User: The target is a thioredoxin family protein from Gammaproteobacteria, and the binder is a nanobody. How does the starting design sit on it?

Target: MKKTDSQRSHLQGATVEQTVSQPLKLIWFSAQWCGPCQHMAPIVEATADKYRNQIHTIKVDVNADPKLADDFQIRGIPTLVLMQDGAVIDRQVGATSQAELSQWLAQHLSNQQLPDQHLPAQQ

Starting nanobody: QVQLVESGGGLVQAGGSLRLSCAASGFTVRDYDSAWYRQAPGKEREWVAAIMRGGGEIKYADSVKGRFTISRDNAKNTVYLQMNSLKPEDTAVYYCYVLAGRSYWGQGTQVTVSA

Modelled complex:
């Protein structure tokens, strides 16, 4: 089963668009033993679905991938880390509500600096 | 220097009780998430109980719920696991775990429950 038709270089005349910023990456650190993480899971999942075209969301279990949790110096879970182009641009420690998570992400999406040509004339 | 030292394991008959201790040094245990894990021979390590930082939420694995109690004594910088109504299936090495900028594990303490 292959989903590669969108990757067939159908954009062969659009070389400049290949240099635009990558989508934001949201990493949420959790663990099976974390009650607040379980309460937050449906919120993160709904938000990941809502923003699937703008934000790439990754779930990380701190015990399954301890090296990644160490690299980000996770001191408590849940923790959400927001990345752009390989760099951490923000993080939140502790449980959050759906409204708080949405507002936090919306702030970063509105702050994402894109060239003016990304704003086509109302098209 | 961060260190976790478990104690309180041993041999006990089914139906008995044991209290495990995890003494922490090098950090204030209240400020971090703590858990107990166990590993029986030939099996994967499994989570047993957790107590979140700052007097936070406590959670148990279904297999021990109602029989085990996790607690923390902040004055002694120590996390406990009170194990009641022990079963042979509880036989394992029990590990203390703390997430404090990285994962810290104790050396483990053996619990053996005889029929």
């Amino acid at each position: 089963m292959k989903k590669t038709d969108s990757q067939r270089s159908h954009l062969q005349g659009a070389t400049v668009e290949q240099t635009v910023s990558q989508p934001l990456k949201l990493i949420w650190f959790s663990a099976q033993w974390c009650g607040p993480c379980q309460h937050m899971a449906p919120i993160v999942e709904a938000t990941a679905d809502k923003y699937r075209n703008q934000i790439h969301t990754i779930k990380v279990d701190v015990n399954a991938d301890p090296k990644l949790a160490d690299d980000f110096q996770i001191r408590g879970i849940p923790t959400l880390v927001l990345m752009q182009d390989g760099a951490v641009i923000d993080r939140q420690v502790g449980a959050t509500s759906q409204a708080e998570l949405s507002q936090w992400l919306a702030q970063h999406l509105s702050n994402q600096q894109l060239p003016d040509q990304h704003l086509p004339a109302q098209q | 220097q961060v260190q976790l030292v478990e104690s309180g394991g041993g041999l006990v008959q089914a139906g008995g009780s044991l209290r495990l201790s995890c003494a922490a040094s090098g950090f204030t245990v209240r400020d971090y998430d703590s858990a107990w894990y166990r590993q029986a021979p030939g099996k994967e390590r499994e989570w047993v109980a957790a107590i979140m930082r700052g007097g936070g939420e406590i959670k148990y694995a279904d297999s021990v719920k109602g029989r085990f109690t996790i607690s923390r004594d902040n004055a002694k910088n120590t996390v406990y696991l009170q194990m009641n109504s022990l079963k042979p299936e509880d036989t394992a090495v029990y590990y203390c775990y703390v997430l404090a900028g990285r994962s810290y594990w104790g050396q483990g303490t053996q619990v053996t429950v005889s029929a």

Model: The structures and binding outcomes here are all computer predictions, not measurements. Numbering runs sequentially along each chain, not by an antibody scheme.

The nanobody surrounds target W33 with D33, A35, Y37, W47, A50, M52 and Y97. Its CDR2 reaches target G35, P36 and H39, while CDR3 lies against target V62, N63, D70 and the loop from I74 to I77.

User: What do A100E and G101L do in CDR3?

Model: A100 only grazes target I74 and R75, and G101 makes a backbone hydrogen bond with target I74. Predicted affinity decreases sharply, and no reliable binding mode emerges. Leucine may restrict a backbone that needs glycine's flexibility, though the glutamate could also be responsible.

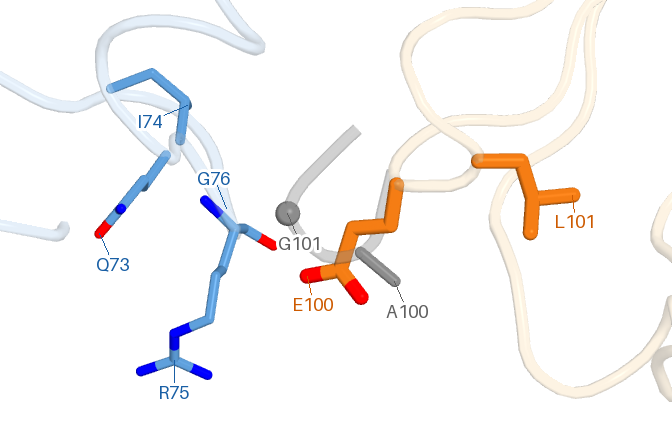
A100E and G101L beside target I74 and R75, with old side chains gray, new ones orange and target residues blue. The close-ups each come from a single predicted structure, whose polar contacts are dashed; the text counts only contacts that most of the models share.

User: What about Y97L?

Model: Y97, in CDR3, rests against target W33 and hydrogen-bonds to target N63. The variant is expected to be a much weaker binder, with no dependable placement. Leucine lacks both the ring and the hydroxyl, so it probably cannot fill either role.

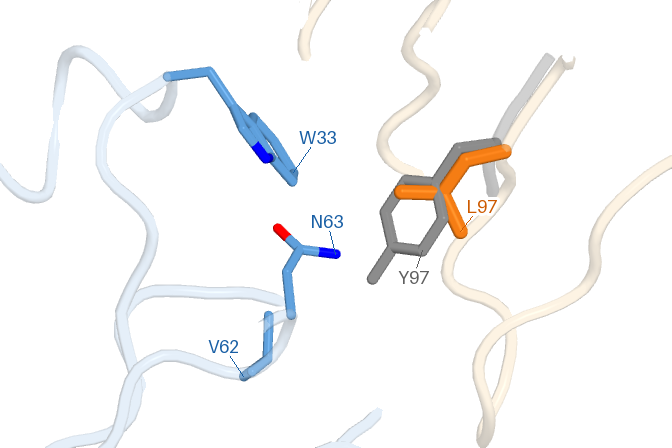
Y97L near target W33, V62 and N63.

User: And E57D together with Y97L?

Model: E57, in CDR2, lies against target G35 and P36 and hydrogen-bonds to H39, while Y97 engages target W33 and N63. Predicted affinity falls steeply, leaving the pose uncertain. Y97L does this alone, so little can be concluded about the shorter aspartate.

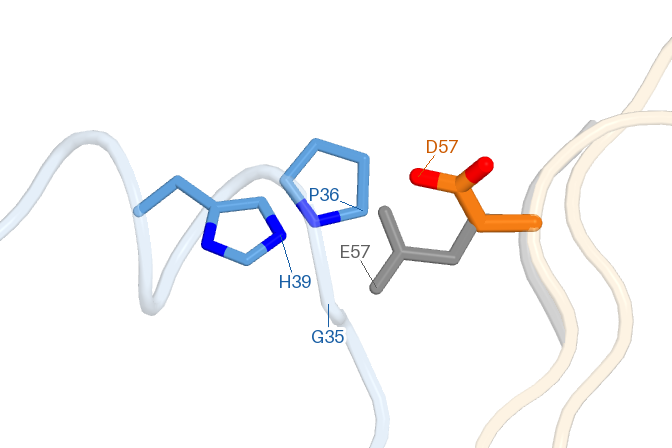
E57D, overlaid on the starting pose, near target G35, P36 and H39.

User: Suppose E57D is paired with G101D?

Model: E57 reaches target G35, P36 and H39, and G101 bonds to the backbone of target I74. A far weaker binder is expected, and it has no convincing pose. Aspartate may fall short of H39 from position 57 or strain the loop at 101; the two effects cannot be separated.

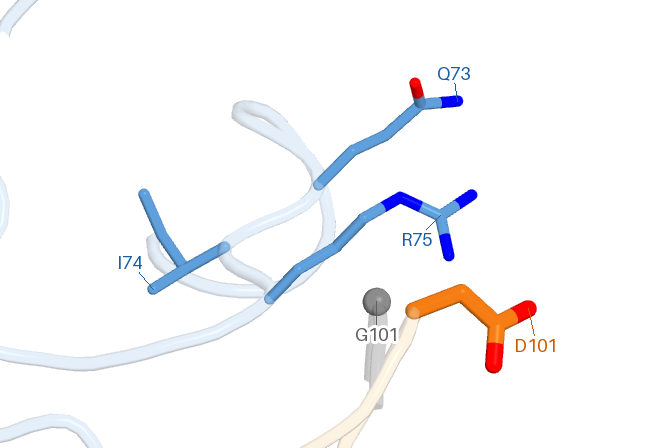
G101D, overlaid on the starting pose, near target Q73, I74 and R75.

User: How does K59N fare?

Model: K59, in CDR2, hydrogen-bonds to target Q38 and the backbone of target Q32. Predicted affinity increases, and this becomes the working design. N59 only brushes target Q32, W33 and G35, so contacts do not explain the gain. Possibly a long, charged lysine costs more to confine here than its bonds repay.

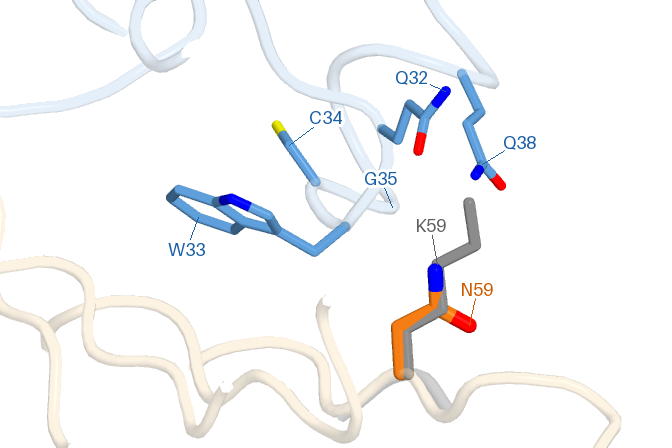
K59N beside target Q32, W33, G35 and Q38.

User: What happens with L99F?

Model: L99, in CDR3, nestles against target V62, I74, G76 and I77. The substitution brings a large decrease in predicted affinity, with no trustworthy pose. The bulkier ring may not fit with its neighbors as they stand.

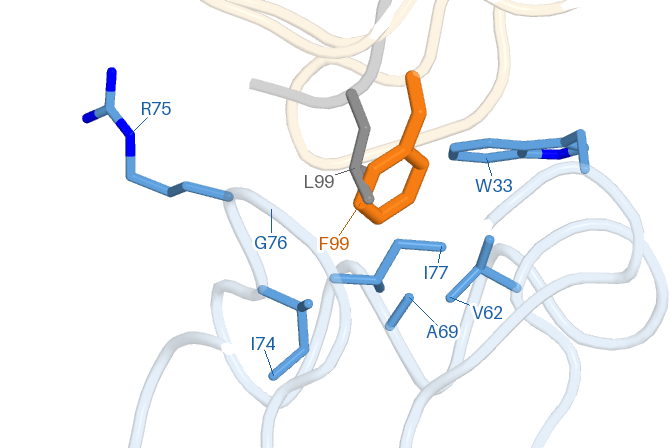
L99F among target V62, I74, G76 and I77.

User: How about Y32V with R53L?

Model: Y32, in CDR1, lies along target R75 and hydrogen-bonds to it. R53, in CDR2, touches target G76 and bonds to the backbone of I77. This variant is expected to be a weaker binder. V32 hardly reaches R75, and L53 keeps G76 but loses the bond. Binder D33 and L99 gain contacts with R75, while E57 lets go of target G35 and H39. The lost polar contacts may outweigh the gains, though neither substitution is isolated.

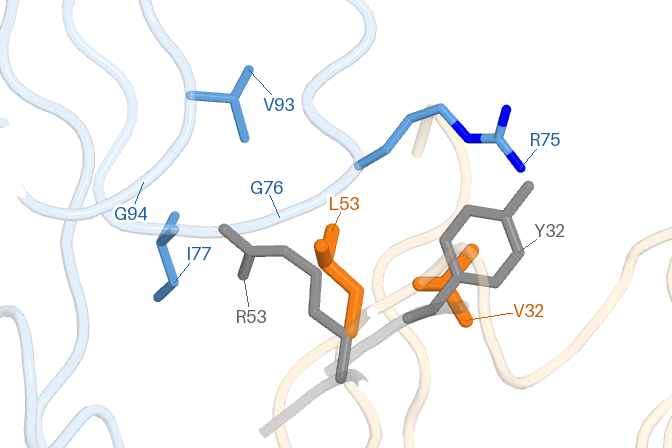
Y32V and R53L near target R75, G76 and I77.

User: What does Y32Q do alone?

Model: It replaces the tyrosine that leans on and bonds to target R75. Predicted affinity decreases. The glutamine scarcely meets R75, and binder E57 loses its bond to target H39. That distant change suggests an aromatic ring at 32 helps set how the binder sits.

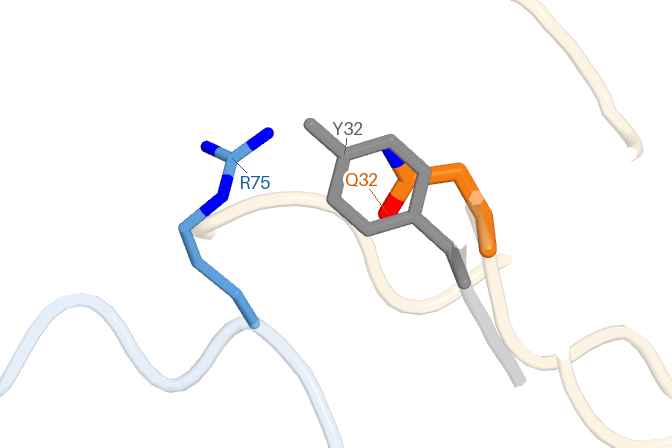
Y32Q beside target R75.

User: And Y32K with L99M?

Model: Y32 contacts target R75, and L99 covers target V62, I74, G76 and I77. Predicted affinity drops heavily, and the complex has no well-defined arrangement. Lysine could repel R75, or flexible methionine could fill the hydrophobic patch less well.

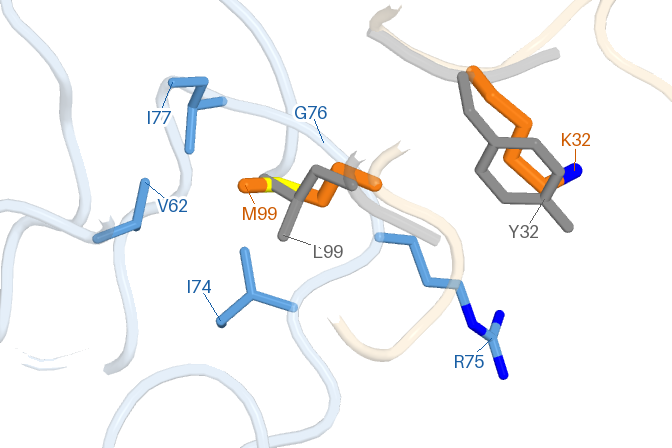
Y32K and L99M near target V62, I74, R75 and I77.

User: What comes of D33I?

Model: Binder D33, in CDR1, sits against target W33 and hydrogen-bonds to the backbone of target I77. The result is expected to be a much weaker binder, without a reliable pose. A branched, nonpolar side chain may crowd this spot and leave the target's backbone without a polar partner.

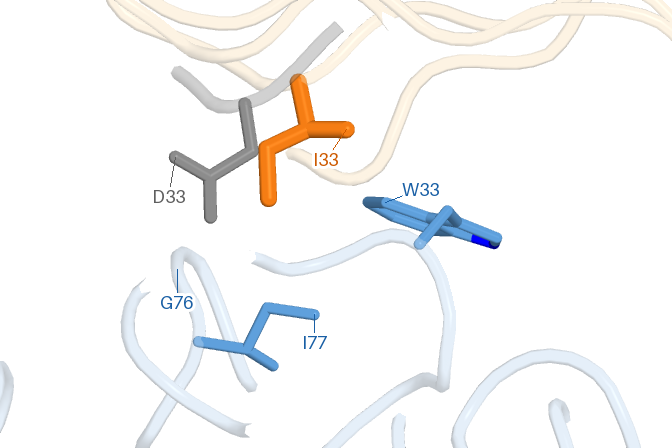
D33I near target W33, G76 and I77.

User: What about R53M combined with Y97L?

Model: R53 meets target G76 and the I77 backbone, and Y97 meets target W33 and N63. There is a steep decrease in predicted affinity, and no clear pose. Methionine gives up arginine's hydrogen bonding, but Y97L could account for the whole loss.

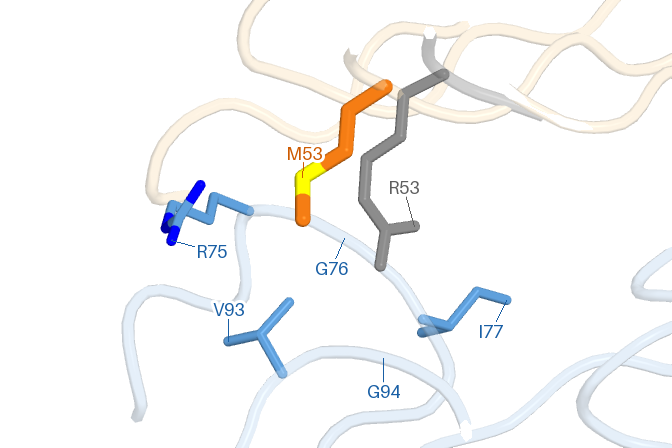
R53M near target R75, G76 and I77.

User: How do R102K and S103N fare?

Model: In CDR3, R102 rests on target D70, and the backbone of S103 hydrogen-bonds to the same residue. The variant is expected to be a stronger binder, so both substitutions join K59N in the working design. K102 stays against D70. N103 keeps the backbone bond and adds bonds to target N63, D70 and the V62 backbone. Its amide plausibly suits this polar patch, although the credit belongs to the pair.

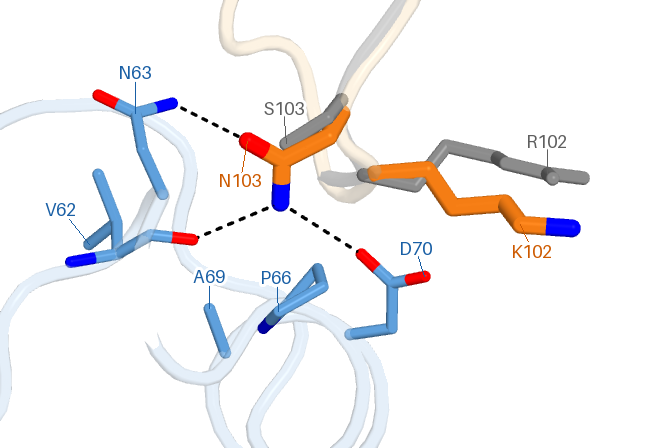
R102K and S103N near target V62, N63 and D70.

User: What about L99F with A100N?

Model: L99 touches target V62, I74, G76 and I77, while A100 skims I74 and R75. Predicted affinity is essentially unchanged, and the working design stands. F99 trades target I74 for W33, and N100 remains peripheral. Binder R53 gains a bond to the target R75 backbone, and K102 forms a salt bridge with D70. However, binder D33 and M52 lose target I77, and Y37 loses its bond to target W33. These changes seem to cancel.

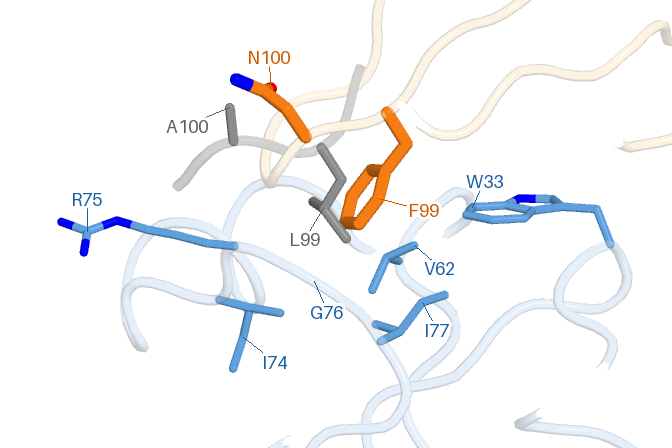
L99F and A100N near target W33, V62, R75 and I77.

User: And L99F alone in the current working design?

Model: L99 has the same partners, target V62, I74, G76 and I77. Predicted affinity decreases greatly. F99 keeps them all and adds target W33, but binder D33 and M52 lose I77, and R53 loses G76. The ring appears to displace its neighbors. Since the previous variant differs only by A100N, that asparagine evidently offsets the cost, perhaps by reshaping CDR3.

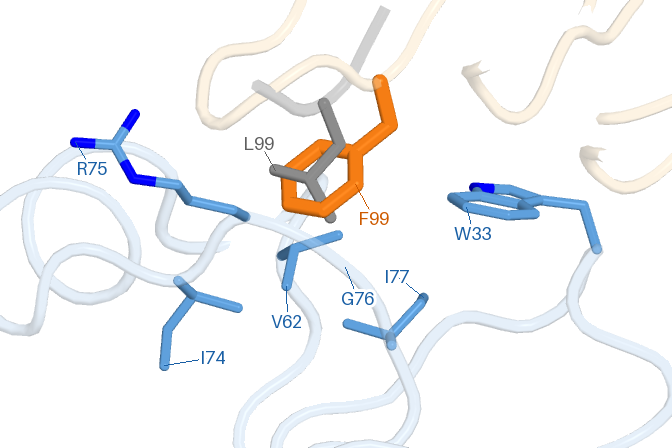
L99F beside target W33, V62, I74, G76 and I77.

User: What if Y32W, L99F and A100N come together?

Model: Y32 holds target R75, L99 lies on the patch around target V62 and I77, and A100 lightly touches I74 and R75. Predicted affinity increases, and all three enter the working design. F99 reaches target W33, and binder R53 and G101 bond to the target R75 backbone. Binder D33 and M52 again lose I77, and Y37 its bond to target W33. L99F with A100N is neutral, so Y32W makes the difference in this setting. Yet W32 has no lasting target contact, and may instead support the binder's own loops.

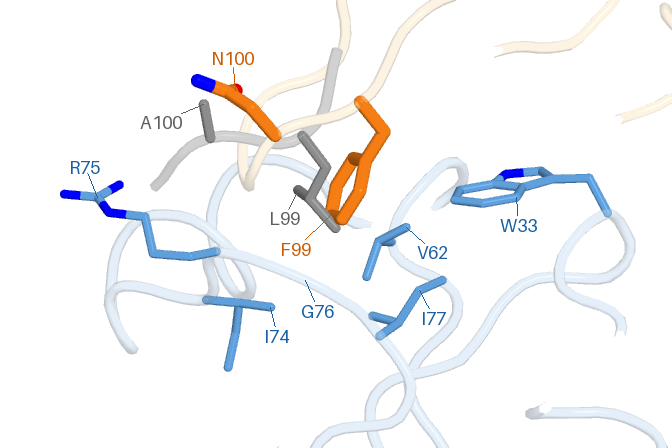
L99F and A100N, in the variant with Y32W, near target W33, V62, R75 and I77.

User: What do E57N and F99E do?

Model: E57 contacts target G35, P36 and H39, and F99 covers target W33, V62, G76 and I77. A far weaker binder is expected, with no credible pose. Burying a charge on that hydrophobic patch is probably costly, and N57 may also miss H39.

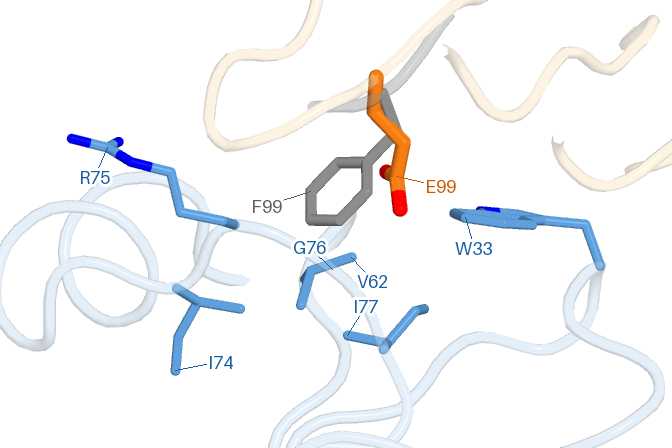
F99E, overlaid on the working design's pose, near target W33, V62 and I77.

User: And F99L with N103H?

Model: F99 sits on target W33, V62, G76 and I77, while N103 bonds to target N63 and the V62 backbone. Predicted affinity falls a long way, and the placement is uncertain. Leucine serves in earlier designs, which points toward histidine disrupting those bonds, but leucine might also suit the altered loop poorly.

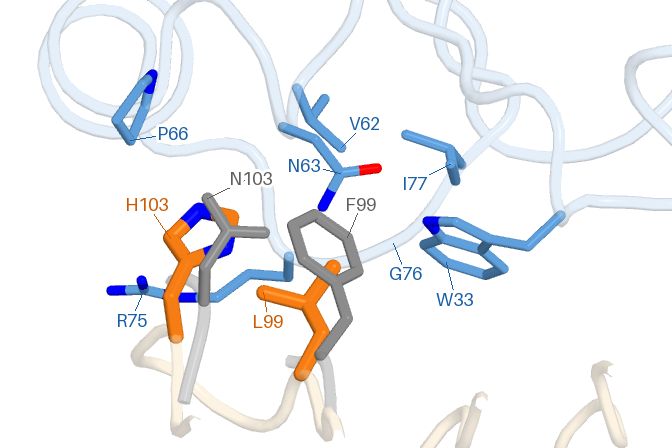
F99L and N103H, overlaid on the working design's pose, near target W33, V62 and N63.

User: Which design is best overall?

Model: The one carrying Y32W, K59N, L99F, A100N, R102K and S103N. It is expected to be a much stronger binder than the starting design, and its interface is confidently modelled.

Final nanobody: QVQLVESGGGLVQAGGSLRLSCAASGFTVRDWDSAWYRQAPGKEREWVAAIMRGGGEINYADSVKGRFTISRDNAKNTVYLQMNSLKPEDTAVYYCYVFNGKNYWGQGTQVTVSA

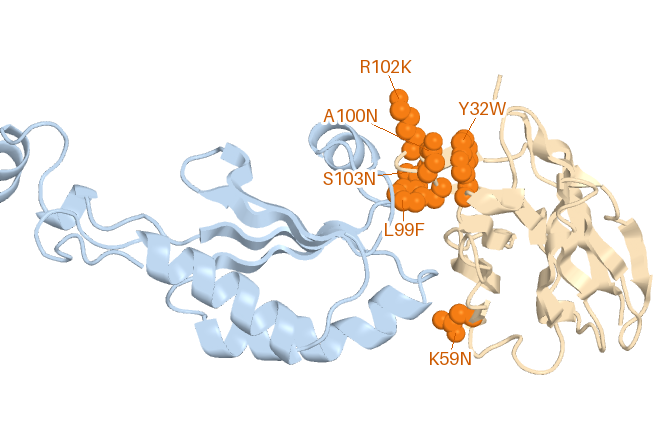
The final complex, with the target pale blue, the binder pale orange and side chains that differ from the start as orange spheres.

User: What does this target want from a binder?

Model: The predictions favor enclosing target W33 with aromatic and hydrophobic side chains at binder Y37, W47, A50, M52 and Y97, alongside polar D33. Both tyrosines also bond to target N63. The patch at target V62, G76 and I77 takes a hydrophobic residue at 99: leucine, or phenylalanine when accompanied by N100, and best with W32 as well.

Around that core, they favor polar partners: E57 for target H39, R53 and G101 for the R75 backbone, K102 for D70, and N103 for N63 and the V62 backbone. Asparagine is preferred to lysine at 59.

They disfavor leucine at 97, isoleucine at 33, nonaromatic residues at 32, and phenylalanine at 99 unaided. Replacing E57 or G101, or putting a charge at 99, also looks risky, though that evidence comes only from combined substitutions.